Designing a minibinder for the acetyltransferase YdaF

How can a small helical protein cover a surface that is partly greasy and partly charged? On the putative ribosomal N-acetyltransferase YdaF from unclassified Acidobacteriota, the site sets hydrophobic strand residues beside glutamates and arginines, so covering one kind means accommodating the other. All structures and binding effects here are computed estimates, still to be confirmed by experiment.

The target sequence: MPAAIAVSGAPITLRPVQPADAPCLLAWRREPSVGRHQPLREMTLSELHAELATLRPSELWRGEGSRFQWLVLAGWKPVGWITLFVVSWEHGLAEIGYALGTEHQGKGWMRPALAQLLRELFTRTSLYRIEARCACGNVASRRLLERLGFREEGVLRGYFRLRGERLDNCLYALLRPDWAAGAFAGPETGRS

The starting binder, of 63 residues: MSILEKILSKLNPHDRRKFMFFLDDQRRKSKKEGKSSKLSDSDIVKYFNEFRDGNGFYKVDLK

Predicted structure:
Amino acid sequence: MPAAIAVSGAPITLRPVQPADAPCLLAWRREPSVGRHQPLREMTLSELHAELATLRPSELWRGEGSRFQWLVLAGWKPVGWITLFVVSWEHGLAEIGYALGTEHQGKGWMRPALAQLLRELFTRTSLYRIEARCACGNVASRRLLERLGFREEGVLRGYFRLRGERLDNCLYALLRPDWAAGAFAGPETGRS
Amino acid sequence: MSILEKILSKLNPHDRRKFMFFLDDQRRKSKKEGKSSKLSDSDIVKYFNEFRDGNGFYKVDLK
């Protein structure tokens, strides 16, 4: 009788979030490790569902809209999310955020997810500068950004309060010309 | 003080500039749609909530 074979190394993909994803996203938002370095807004299921229903993913490819969110999938399994906030289409300025559910952290999954998204953003939109911020003590997130080719540009001292202390944020940015130089085009281009 | 001044006073300099860029982008979109480019106080609060939610997780008391 053949043994069942466990699948490992599942492909990492993205899809736009849908309102039906609200329970999954809400469960992750409530996990302590997910909010360890950032003060996630408290939300009911109804509130989150309503916010997801307002998203218009196709606007991104027309250079419109400001808020976008993707579910990160390992194989068929949802494992986290990525957000994009377009500050200005005129200046081509946006900011990303991201998180993995607790049991999906530490597996190297966010790097290929972000690499895929950055490729889509820089090849299909007019975005020029993509910013990311993380608590300066969030070593894993800082390493991830550096591996994706983001450069640290400064420290936002005392940026927010979390669990009774002020935390510094480290500001990172990735520019289109630096991405286009081929060093950070994503896993399909042979970068390991 | 105006609602805009109140909001800006509670943001660090980096976020102040980004919020002003975001407001300018909304003014341009409004003008393109044939509306006034002037934003009401309720518009400014609405756009700050969108900015705050999109920029993560930042609470600002607007009272």
């Amino acid at each position: 009788m053949p043994a069942a074979i466990a699948v490992s190394g599942a492909p990492i993909t993205l899809r736009p979030v849908q309102p039906a994803d609200a329970p999954c996203l809400l469960a992750w938002r409530r996990e302590p490790s997910v909010g360890r370095h950032q003060p996630l807004r408290e939300m009911t299921l109804s509130e989150l569902h309503a916010e997801l229903a307002t998203l218009r993913p196709s606007e991104l490819w027309r250079g419109e809209g400001s808020r976008f969110q993707w579910l990160v999938l390992a194989g068929w399994k949802p494992v986290g999310w990525i957000t994009l906030f377009v500050v200005s289409w005129e200046h081509g300025l946006a900011e990303i955020g991201y998180a993995l559910g607790t049991e999906h952290q530490g597996k190297g999954w966010m790097r290929p997810a972000l690499a895929q998204l950055l490729r889509e953003l820089f090849t299909r939109t007019s975005l020029y500068r993509i910013e990311a911020r993380c608590a300066c003590g969030n070593v894993a997130s800082r390493r991830l950004l550096e591996r994706l080719g983001f450069r640290e540009e400064g420290v936002l001292r005392g940026y927010f309060r979390l669990r009774g202390e002020r935390l510094d944020n480290c500001l990172y940015a990735l520019l289109r010309p630096d991405w286009a130089a081929g060093a950070f085009a994503g896993p399909e281009t042979g970068r390991s | 003080m105006s609602i805009l001044e109140k909001i800006l006073s509670k943001l660090n300099p980096h976020d102040r500039r980004k919020f002003m860029f975001f407001l300018d982008d909304q003014r341009r979109k409004s003008k393109k749609e044939g509306k006034s480019s002037k934003l009401s106080d309720s518009d400014i609060v609405k756009y700050f909530n969108e900015f705050r939610d999109g920029n993560g997780f930042y609470k600002v008391d607007l009272k």

Each trial mutates the reference, meaning the best design so far.

What happens when F21L shrinks an aromatic residue in the binder's second helix? Predicted affinity is higher. Phenylalanine rests against target H91 and L93, whereas leucine only grazes them and V87. Less contact does not explain the gain, though the ring is evidently dispensable. F21L enters the reference.

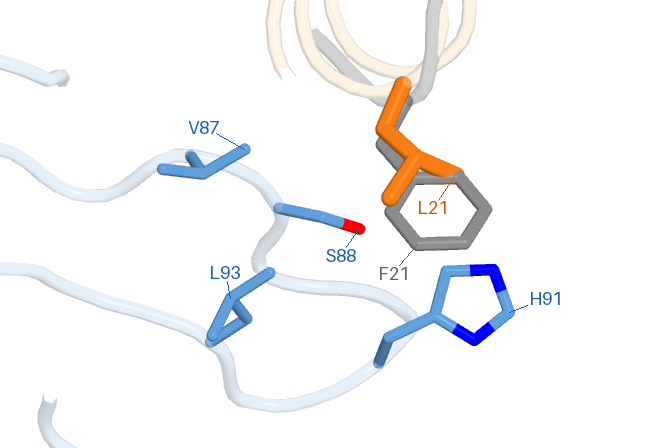
F21L near target V87, H91 and L93, with the old side chain gray, the new one orange and target residues blue. These views use one predicted model apiece and draw its polar contacts as dashes; some don't hold up in repeat predictions, and the text doesn't count them.

How do N12T, in a binder loop, and H14F, in the second helix, fare together? The pair is predicted to be neutral. Threonine lies against target Y159 as asparagine does. Phenylalanine keeps histidine's contacts with target L156 and L171 and also reaches R133, without evident profit. Neither mutation is kept.

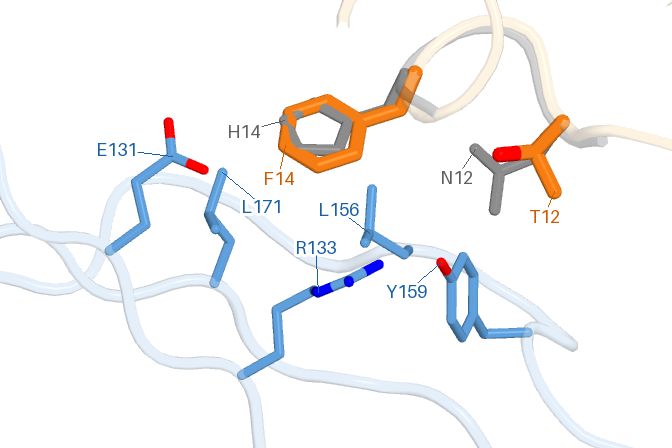
N12T and H14F with target R133, L156, Y159 and L171.

What does K18R do in the second helix? Predicted affinity is about the same. Lysine touches target V87 and forms salt bridges with E95 and E131, close to the like charge of R133. Arginine reproduces this arrangement, suggesting that either cation can serve. The reference retains lysine.

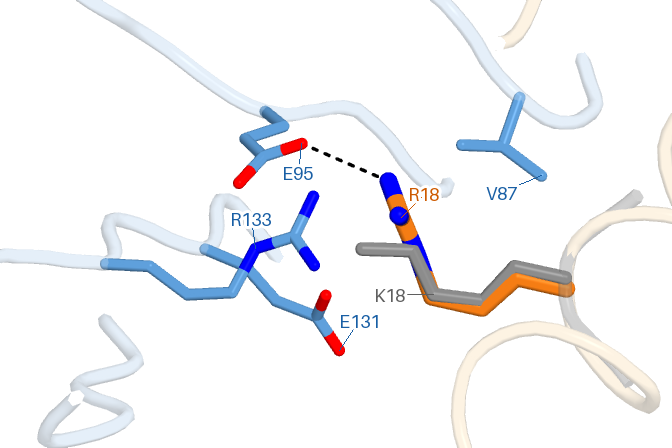
K18R among target V87, E95, E131 and R133.

What follows from F51L and N55D in the third helix? The combination is predicted to be deleterious. Leucine still meets target F85, but aspartate loses asparagine's hydrogen bond to target R133 and merely brushes Q38. The lost bond or the smaller hydrophobic side chain could be responsible, and this trial cannot separate them. Both are dropped.

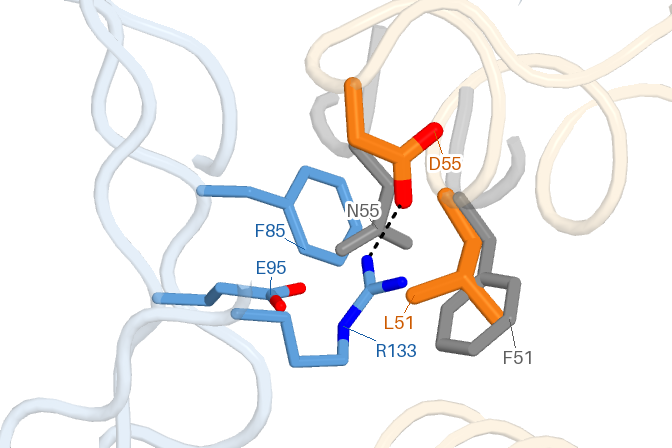
F51L and N55D beside target F85, E95 and R133.

How does the second helix respond to F22M? Predicted affinity is lower. The phenylalanine ring spans target S66, F85 and V87, while methionine holds only F85. A broad, rigid ring probably covers this largely hydrophobic patch better than a flexible chain, so F22 stays.

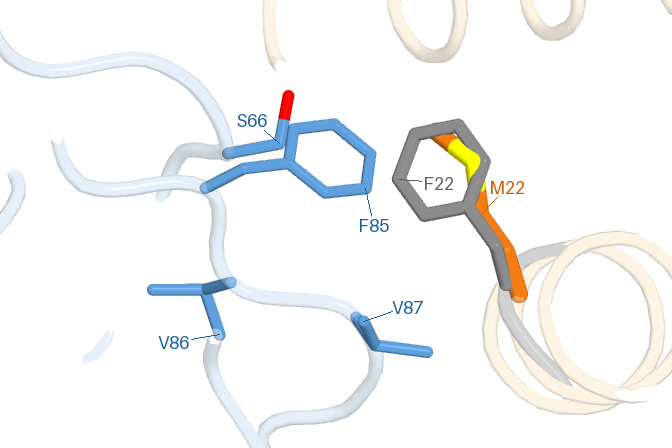
F22M facing target S66, F85 and V87.

What comes of lengthening a third-helix acid with D53E? The mutation is predicted to be neutral. Both residues form a salt bridge with target R41 and sit near the like-charged target E51. With that balance preserved, the extra length appears to matter little, and the reference is unchanged.

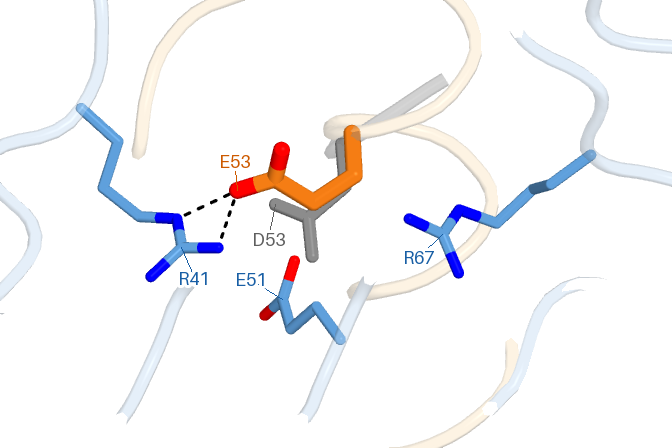
D53E with target R41, E51 and R67.

What is the effect of the binder loop mutations N12M and G56L? Predicted affinity hardly moves. Methionine takes over the contact with target Y159. Glycine skims target L40 and R41, and leucine extends toward R29, E51, Q69 and T83 as well, but only glancingly. These mostly polar neighbors probably offer leucine little burial. Neither is adopted.

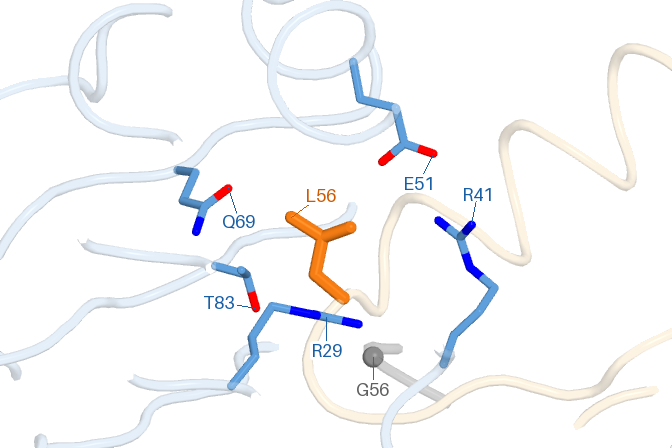
G56L near target R29, R41, E51, Q69 and T83.

How does the binder take the aromatic pair N12F and K18Y? Predicted affinity is lower. Phenylalanine maintains the contact with target Y159. Tyrosine lies against target V87 and L93 and hydrogen-bonds to E131, but the salt bridges to E95 and E131 disappear. Since the other substitutions at binder position 12 appear tolerated, the lost charge is the likelier cause, though it is not isolated here. The pair is set aside.

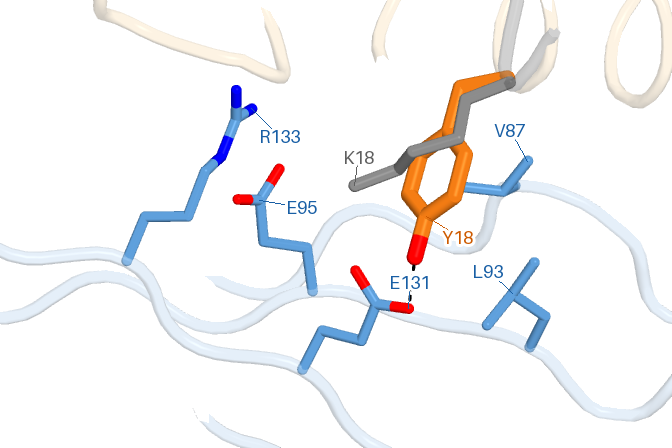
K18Y with target V87, L93, E95 and E131.

What does adding a hydroxyl through the loop mutation F57Y do? It is predicted to be neutral. Phenylalanine touches target P39 and F160. Tyrosine keeps F160, exchanges P39 for R133, and hydrogen-bonds to E95 and R133. The new bonds may only repay the cost of stripping water from these polar groups. The reference stays as it is.

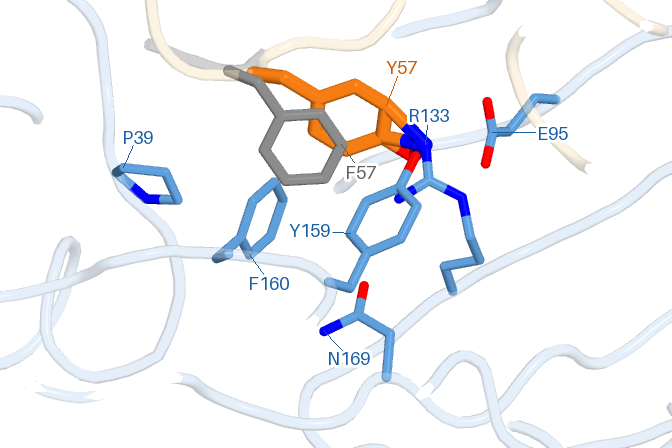
F57Y among target P39, E95, R133 and F160.

What results when F22L and F51L replace rings on neighboring helices? Predicted affinity is far lower. Binder L22 still meets target F85 and V87 but loses S66, and binder L51 still meets F85. So little changes in the pattern of contacts that the loss may lie in their extent, with smaller side chains covering the same patch less fully. This agrees with F22M, although each mutation's share is unknown. Both phenylalanines remain.

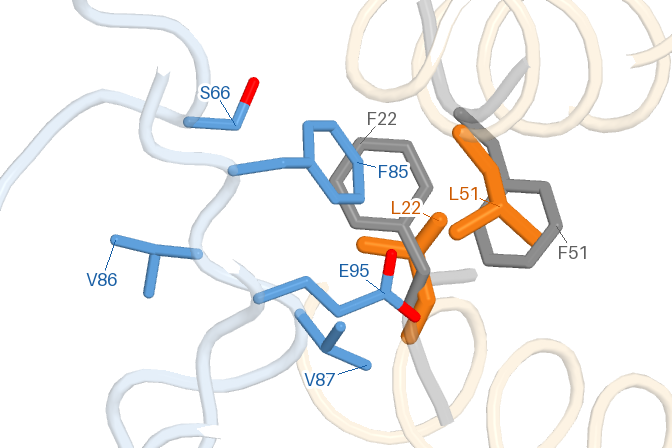
F22L and F51L over target S66, F85 and V87.

What about R52Y in the third helix? Predicted affinity is essentially unchanged. The binder's arginine sits near the like charge of target R41, while tyrosine finds no lasting partner. Any repulsion relieved is presumably weak, as it can be between solvent-exposed charges. R52Y is not carried forward.

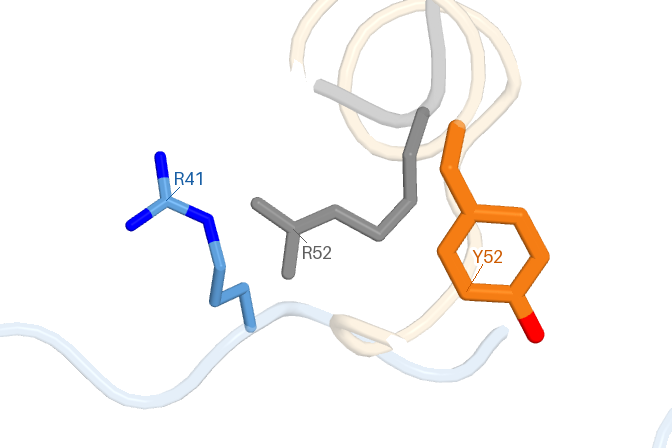
R52Y near target R41.

How does the loop mutation N12I fare alone? It is predicted to be neutral. Isoleucine retains the contact with target Y159 and adds L156. The extra hydrophobic contact brings no clear return, suggesting a permissive position, and the reference keeps asparagine.

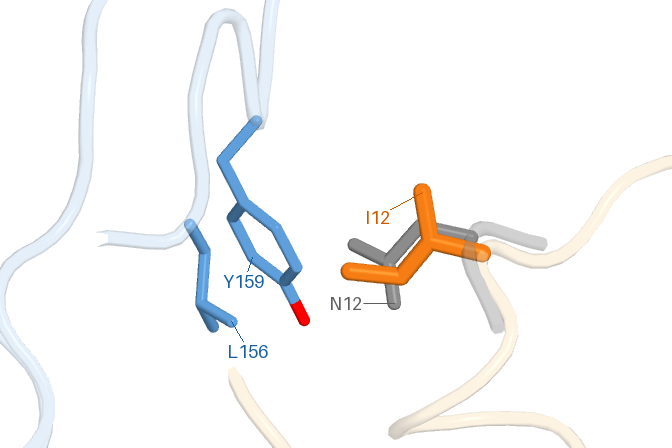
N12I beside target L156 and Y159.

What do the adjacent loop mutations F57M and Y58P produce? Together they are predicted to be beneficial. Methionine gives up phenylalanine's firm contacts with target P39 and F160, only brushing R133, Y159 and F160. Proline lies against F160, as tyrosine does. Elsewhere, binder H14 regains a hydrogen bond to target E131, but that also happens in neutral trials, and binder D25 loses one to S88. Proline might steady the loop by restricting its backbone, though neither mutation can be credited alone. Both join the reference.

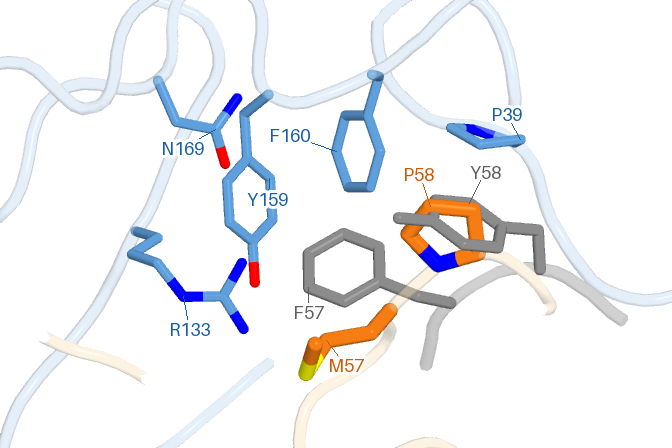
F57M and Y58P with target P39, R133, Y159 and F160.

What happens with K18Q in the second helix? Predicted affinity is far lower. Glutamine touches target V87 and L93 and hydrogen-bonds to E131, but cannot replace lysine's salt bridges to E95 and E131. Alongside the arginine and tyrosine trials, this single mutation suggests that the acidic pair needs a positive charge. K18 stays.

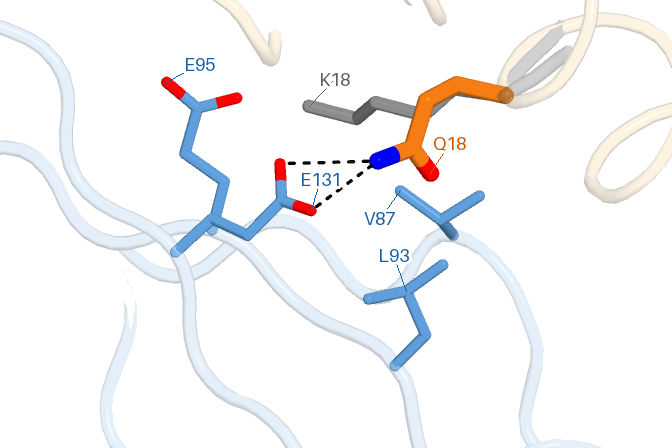
K18Q among target V87, L93, E95 and E131.

What does the charge reversal K59E do in the binder loop? Predicted affinity is higher. Neither residue makes a persistent target contact. Binder P58 gains contact with target Y159, while binder F22 loses S66, and these shifts do not clearly explain the result. Longer-range electrostatics or a change in loop shape may contribute. K59E enters the reference.

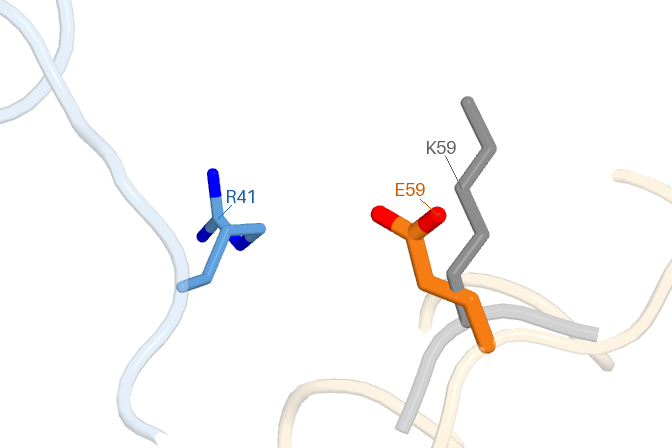
K59E shown with target R41.

The best design overall carries F21L, F57M, Y58P and K59E, and its predicted affinity is far higher than that of the start.

Its sequence: MSILEKILSKLNPHDRRKFMLFLDDQRRKSKKEGKSSKLSDSDIVKYFNEFRDGNGMPEVDLK

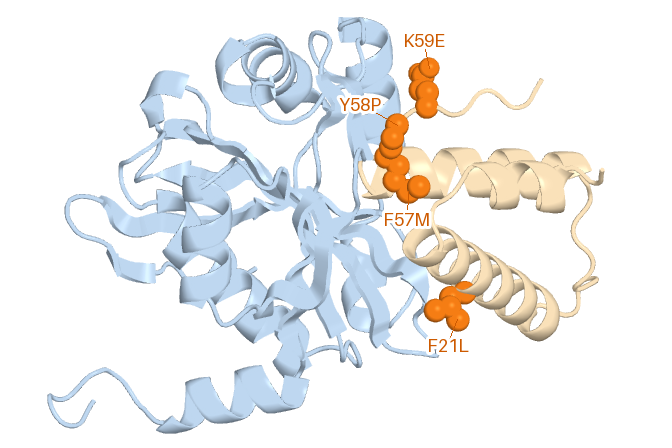
The final complex, with the target pale blue, the binder pale orange and side chains that differ from the start as orange spheres.

The predictions favor a cation, lysine or arginine, at binder position 18 to pair with target E95 and E131. They also favor phenylalanine at position 22 over target F85 and V87, and less certainly at position 51, which is only mutated in pairs. Either acid at position 53 suits target R41. In the final model, binder H14 hydrogen-bonds to target E131, D15 to Y159, D25 to the backbone of W89 and E90, and N55, through a backbone bond, to R133, while binder R28 pairs with target E90. The individual worth of these polar contacts is untested.

Around that core, the predictions favor leucine at binder position 21, methionine and proline together at 57 and 58, with the proline against target Y159 and F160, and glutamate at 59. Added hydrophobic bulk at 12, 14 or 56 shows no predicted benefit. The changes to avoid are removing the charge at 18 and replacing the ring at 22 with an aliphatic chain, alone or together with the ring at 51.